The binder covered a surface of bacterial ribosomal RNA small subunit methyltransferase I made mostly of loops, where acidic and basic side chains lay among histidines, prolines and a phenylalanine.

Target sequence: MATLFVVGTPIGNLEDITLRALRVLKEVDLILCEDTRVTKRLLSRYDIETSTMSYHAQSKLAKVDKILSLLGEGKNVAIVSDAGTPCISDPGMLLVSQVLERLPLVKIVPIPGPSALVTALSATGISVAEFTFLGFLPHKKGRETLFKEIASSSRVMAFYESPHRVEKSLEALEKFCGAERRIIVARELTKIYEEFVRGTVPEVRTHFAENPDRVRGEFVVIISPRGRLIEDGE

The starting design was a minibinder of 83 residues: RIKELAKEAMQAVDDNDDLTDSQMRFLERKNDNVIDWARDGPNEFDRPINIEQYDEMIEVFTDLGQKEIVAYLKEIKKEIENA

Computed backbone of the complex, before any changes:
Amino acid sequence: MATLFVVGTPIGNLEDITLRALRVLKEVDLILCEDTRVTKRLLSRYDIETSTMSYHAQSKLAKVDKILSLLGEGKNVAIVSDAGTPCISDPGMLLVSQVLERLPLVKIVPIPGPSALVTALSATGISVAEFTFLGFLPHKKGRETLFKEIASSSRVMAFYESPHRVEKSLEALEKFCGAERRIIVARELTKIYEEFVRGTVPEVRTHFAENPDRVRGEFVVIISPRGRLIEDGE
Amino acid sequence: RIKELAKEAMQAVDDNDDLTDSQMRFLERKNDNVIDWARDGPNEFDRPINIEQYDEMIEVFTDLGQKEIVAYLKEIKKEIENA
Repeated sequence: MATLFVVGTPIGNLEDITLRALRVLKEVDLILCEDTRVTKRLLSRYDIETSTMSYHAQSKLAKVDKILSLLGEGKNVAIVSDAGTPCISDPGMLLVSQVLERLPLVKIVPIPGPSALVTALSATGISVAEFTFLGFLPHKKGRETLFKEIASSSRVMAFYESPHRVEKSLEALEKFCGAERRIIVARELTKIYEEFVRGTVPEVRTHFAENPDRVRGEFVVIISPRGRLIEDGE
Repeated sequence: RIKELAKEAMQAVDDNDDLTDSQMRFLERKNDNVIDWARDGPNEFDRPINIEQYDEMIEVFTDLGQKEIVAYLKEIKKEIENA
């Protein structure tokens, strides 16, 4: 019976690939990836010659049918994202949903691996046993409502952001959450310039205003719950 | 030059009211990579330039009738090819 493997991959340091991921990527008949050039560098580094096919948010519907046909024929397929664990904030969730609906005998097997979200959360120093992950924030529709929800939240909230938009998001956090709300922004995880910027929203905004060359790559933004007191010494 | 074209393309996306978040992110990710490439040179492990995905972007935004965005993307692709 065919298997769809959901394979976690490095988020910036190729050493973070798992031994099981390497074996699966070598053994499957096809690797689905967002950007073939990104995935090819990983595959070349580990001498993996498995065929690749791009599959991303803008891929045509006919590609989904082709992938399902291959699985129906008994071919094993792996899906990866450009970085981290696929099918969380990317189009892989549609493929998994379609396989479950249309090919119920195909196994879906997650292969554990890196996640920028979990990696960032683990180093925050606050209680993260409960959190809400918002993915990438909407660009326009529903954005203001979402920031109001973040402002009132009694739980840790987290989202991903791009360098193009991160200052706008920090500005909105200050506007809706107030100048005393504490956040953690993680960037360049697993890389040489890895950085955790911690403080009130204005303090974090000042950091990036004073270091504009650090507004690069993707960001994990983590917002402490609504509250007045710092938890240490409580 | 190429850095300015990438920023103009992203601004044109920001000013557009008819694009989905997914369409906007598709363009933003690739143009952020171009900006980093123009600043620092080739990036072997992190965010490489994929010219074939510029062709895919051009096709997507052409199908959406986004003539201004397509014009920027074609110029960026030309600059990448000439670099």

Every verdict on binding came from a prediction, with structures and outcomes alike computed rather than measured. Each mutant was compared with the parent sequence, meaning the best design up to that point.

N16E, in the loop after the binder's first helix, gave a large predicted loss. The backbone of N16 had hydrogen-bonded to target K140, whereas the mutant could not be placed reliably. Glutamate might seem suited to a nearby lysine, but the contact may have depended on a loop shape that asparagine adopts more easily.

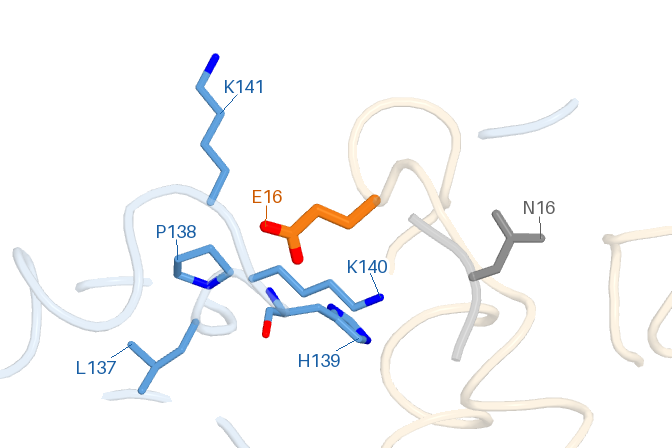
N16E laid onto the parent's pose, with the old side chain in gray, the new one in orange and target residues L137 to K141 in blue. Each close-up shows one of several predicted models, with close polar atoms joined by dashes; only those that persist from model to model count as bonds in the text.

N43A, in the binder's next loop, brought a predicted loss. N43 had only grazed target R41, and alanine made no lasting contact. So small a change at the interface did not explain the result.

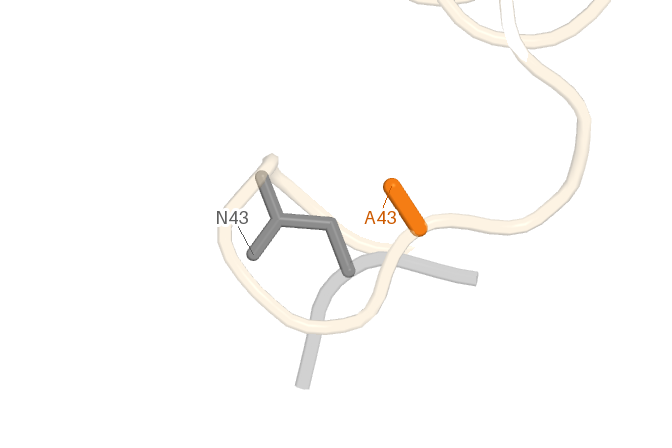
N43A, with no target residue near enough to draw.

A large predicted loss followed D21V in helix 2. The aspartate had rested against target P138 and hydrogen-bonded to both the backbone and side chain of H139. Valine's side chain cannot form such bonds and is less suited to a helix, either of which might explain why no convincing binding arrangement emerged.

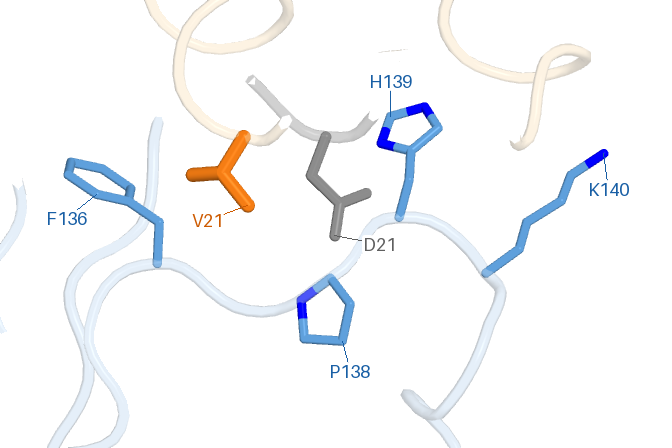
D21V beside target F136, P138, H139 and K140.

Q23Y, also in helix 2, produced a large predicted loss. Glutamine had merely brushed target Q58, yet with tyrosine the binder's placement became uncertain. The ring may have been too bulky, though the original contact offered little explanation.

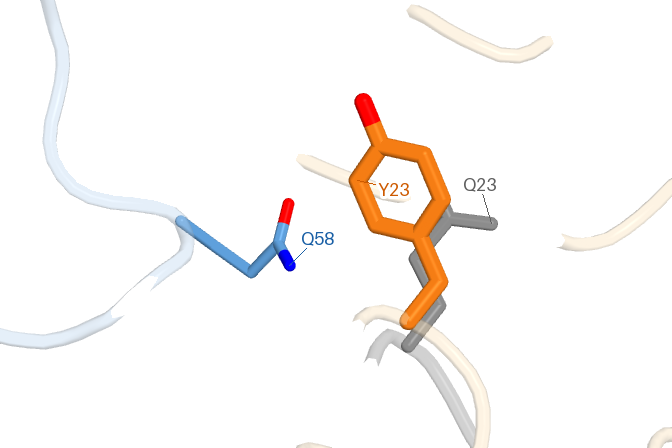
Q23Y near target Q58.

For E52P in helix 3, the result was a predicted loss. Neither residue held a contact with the target. Elsewhere, binder D36 came against target R216, but binder D46 lost its salt bridge to target K191 and binder N50 its packing against target D35. Proline, which lacks a backbone hydrogen-bond donor, may have distorted the helix.

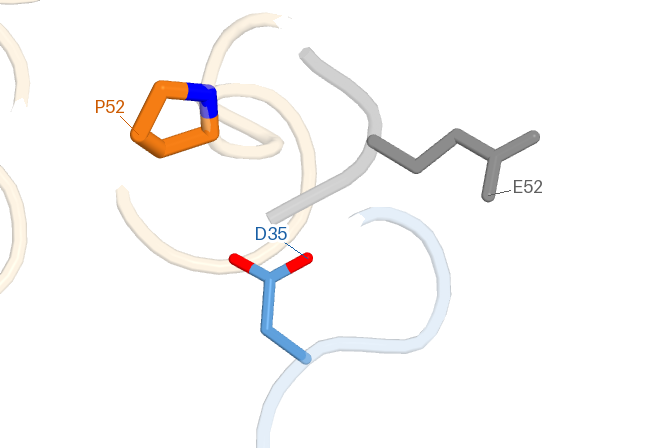
E52P near target D35, with the parent laid onto the new pose.

The loop substitution E44W led to a predicted loss. The backbone of E44 had hydrogen-bonded to target R41, while tryptophan found no stable partner. New packing between binder D36 and target R216 apparently did not compensate.

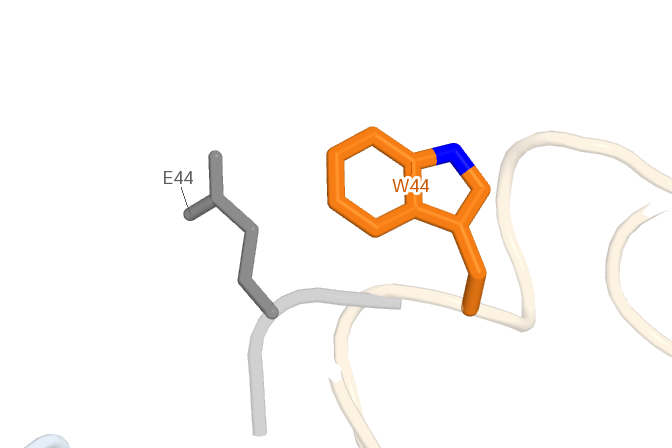
E44W, with the parent laid onto the new pose and no target residue close enough to show.

F26E in helix 2 caused a large predicted loss. The phenylalanine had lain against target H56 and Q58, and without it the complex could not be modelled with confidence. Glutamate probably could not replace the ring's broad packing surface, and its charge would be costly to shield from water.

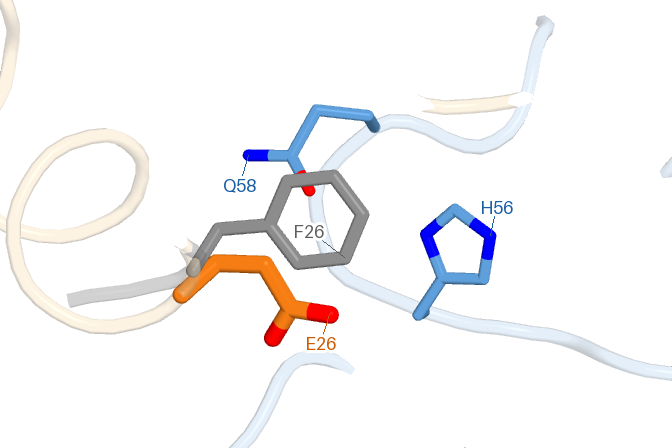
F26E with target H56 and Q58.

R25N, next door, left predicted binding essentially unchanged. Arginine's packing against target F136 gave way to a hydrogen bond from asparagine to target H139, while binder D21 and E28 lost their bonds to that histidine's side chain. The exchange seemed to balance out, and R25 stayed.

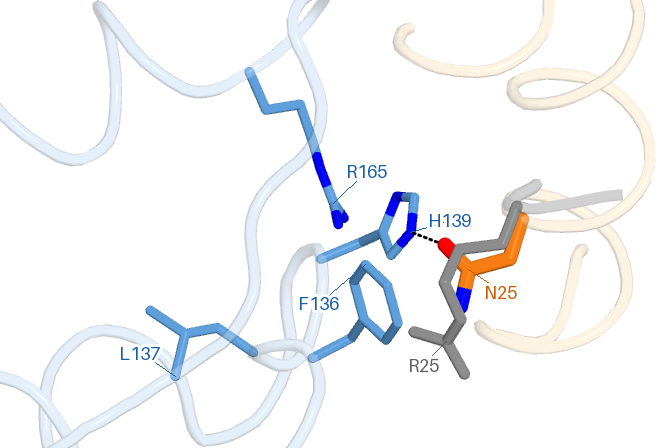
R25N among target F136, L137, H139 and R165.

With R29L in helix 2 came a large predicted loss. Arginine had formed salt bridges with target E34, D82 and E218, and the leucine mutant had no dependable pose. A nonpolar side chain presumably left this acidic cluster without a countercharge.

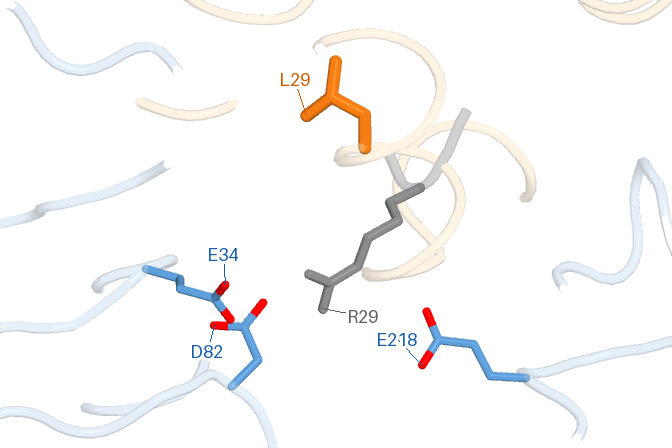
R29L laid onto the parent's pose, beside target E34, D82 and E218.

K30F, one position along, registered a predicted loss. The lysine's salt bridge to target D35 disappeared, and phenylalanine established nothing in its place. Binder E44 also lost its backbone hydrogen bond to target R41. A positive charge appeared to suit this acidic neighbourhood better than a ring.

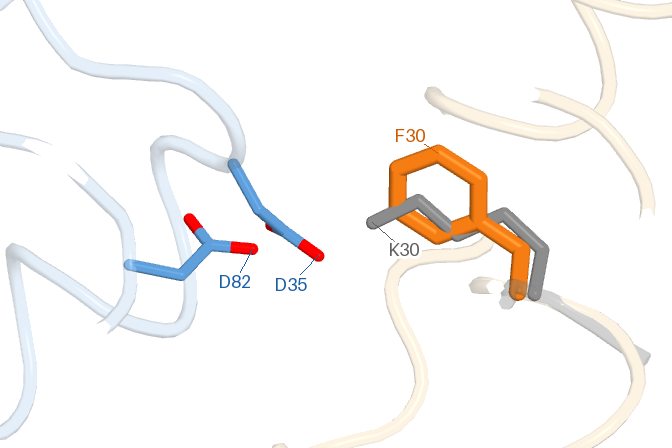
K30F near target D35 and D82.

N50F in helix 3 yielded a predicted gain. Asparagine had hydrogen-bonded to target D35 and touched both D35 and R37; phenylalanine lay against R37 alone. Binder N33, D46 and I49 also gained packing against that arginine, although binder P48 lost it, and the bonds from binder E44 to target R41 and binder D46 to target K191 lapsed. An aromatic ring pairs well with arginine's flat, charged end, which may have favored this rearrangement. N50F entered the parent sequence.

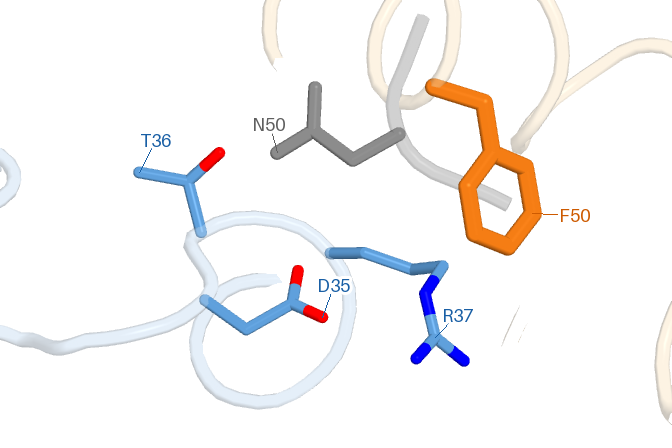
N50F beside target D35, T36 and R37.

D32L in helix 2 brought a predicted gain. Aspartate had touched target P163, while leucine reached both P163 and H164. Covering these rings with a nonpolar side chain plausibly outweighed the loss of binder E28's hydrogen bond to target H139 and binder N33's packing against target R37. The parent sequence became N50F+D32L.

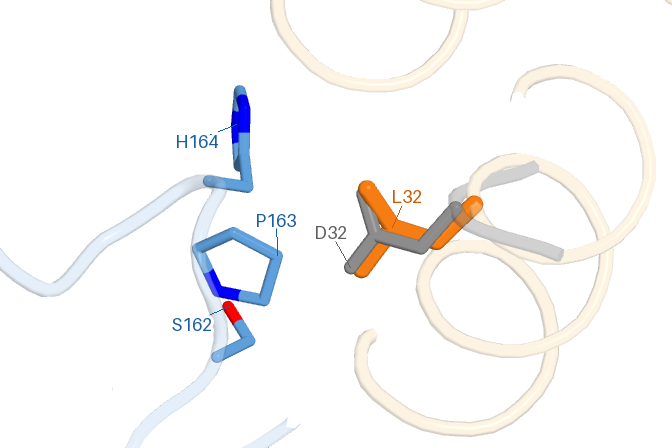
D32L with target S162, P163 and H164.

R29K made no appreciable difference to predicted binding. In this parent sequence, arginine formed a salt bridge with target E34, and lysine paired with both E34 and D82. Set beside R29L, this suggested that positive charge mattered more than the exact shape of the side chain. Arginine was retained.

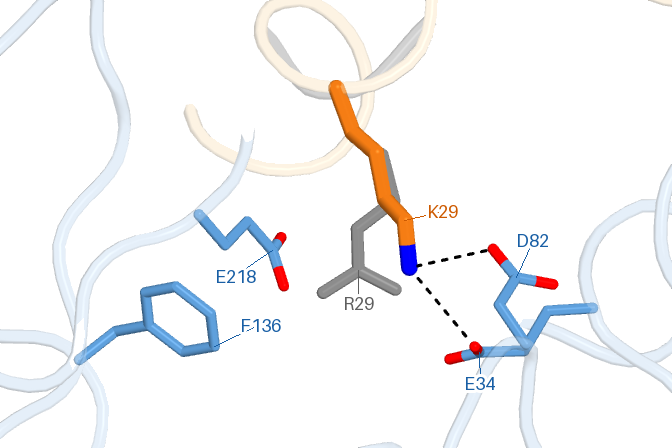
R29K among target E34, D82, F136 and E218.

D21W resulted in a predicted loss. Tryptophan kept the packing against target P138, spread onto F136 and L137, and hydrogen-bonded to the L137 backbone, but gave up aspartate's bond to the H139 backbone. Together with D21V, this implied that a small polar group facing target H139 was worth more than a broader contact.

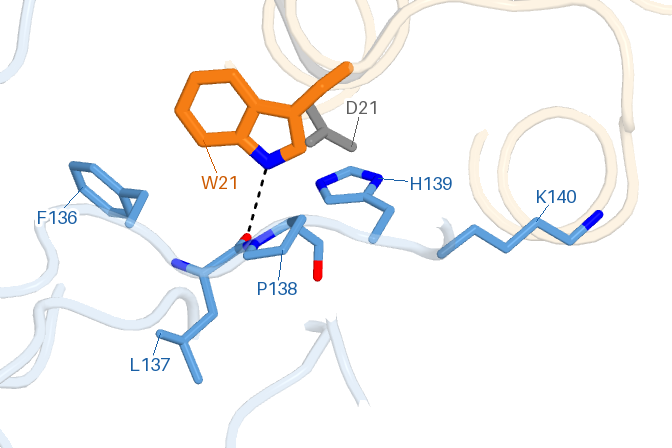
D21W alongside target residues F136 to K140.

Reversing a charge in helix 2 with E28K gave a large predicted loss. Glutamate had hydrogen-bonded to target S162 and nestled against H164 and R165, whereas lysine bonded only to H139. Salt bridges from binder D14 to target R165 and binder D36 to target R216 also vanished. Repulsion between the lysine and target R165 was a likely cause.

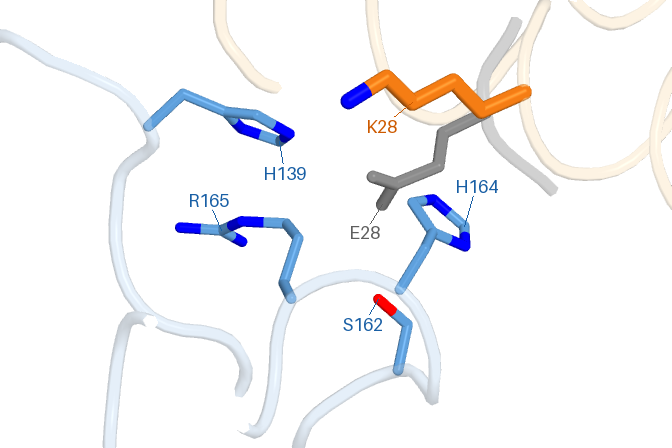
E28K with target H139, S162, H164 and R165.

A predicted gain came from M24Y in helix 2. Tyrosine preserved methionine's packing against target H139 and added both packing and a hydrogen bond to R165, probably because its ring carries a hydroxyl at the tip. Nearby, binder D14 and N16 lost their backbone bonds to target K140, and binder E28 its packing against target R165. In exchange, binder N16 bonded through its backbone to target H139, and binder D14 and D17 settled against target H164 and K140, respectively. The parent sequence became N50F+D32L+M24Y.

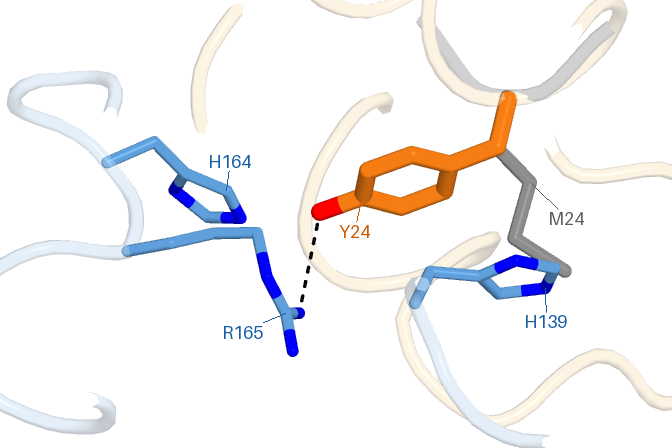
M24Y beside target H139, H164 and R165.

P42I was about neutral for predicted binding. Neither proline nor isoleucine engaged the target consistently from this loop position, and the substitution was not kept.

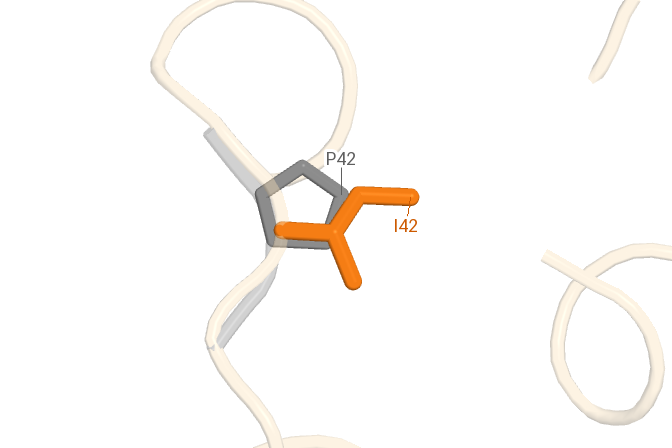
P42I, with no target residue within drawing range.

D46Y in helix 3 incurred a large predicted loss. Tyrosine still lay against target R37 but could not reproduce aspartate's salt bridge to it. Contacts shifted elsewhere too: binder D14, Q23 and N33 gained interactions with target K140, Q58 and R37, respectively, while binder N16 lost its bond to target H139 and binder D17 its packing against target K140. The missing charge pair seemed the likeliest reason for the loss.

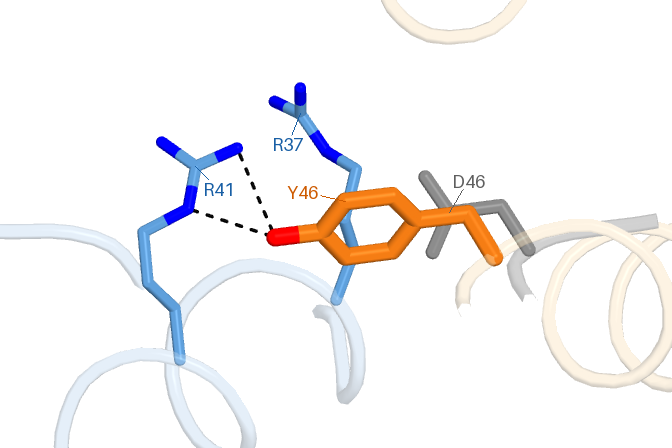
D46Y near target R37 and R41.

The best design overall was M24Y+D32L+N50F, which showed a large predicted gain over the start and had a confidently modelled interface.

Its sequence: RIKELAKEAMQAVDDNDDLTDSQYRFLERKNLNVIDWARDGPNEFDRPIFIEQYDEMIEVFTDLGQKEIVAYLKEIKKEIENA

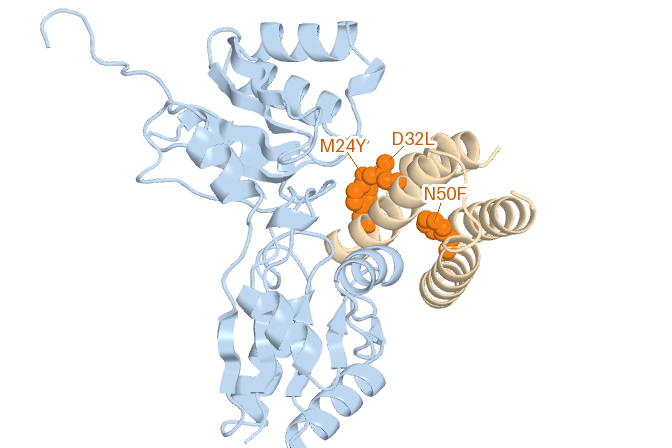
The whole final complex, with the target in pale blue, the binder in pale orange and the side chains of M24Y+D32L+N50F as orange spheres.

The predictions favored a binder that engaged this target mainly through helices 2 and 3, with charges matched locally. That meant arginine or lysine at binder position 29 facing target E34 and D82, glutamate at 28 near target S162 and R165, and aspartate at 46 against target R37. Aspartate was also preferred at 21 for hydrogen bonding to target H139, as was lysine at 30, which paired with target D35 in the starting design. Among these polar contacts, the predictions rewarded well-placed packing: phenylalanine at binder position 26 against target H56 and Q58, tyrosine at 24 against target H139 and R165, leucine at 32 over target P163 and H164, and phenylalanine at 50 beside target R37.

They disfavored removing or reversing the matched charges, even in exchange for a larger side chain, as well as glutamate at binder position 26, tyrosine at 23 and proline at 52. They also favored leaving the binder's loop residues N16, N43 and E44 in place, although those side chains made little direct contact with the target.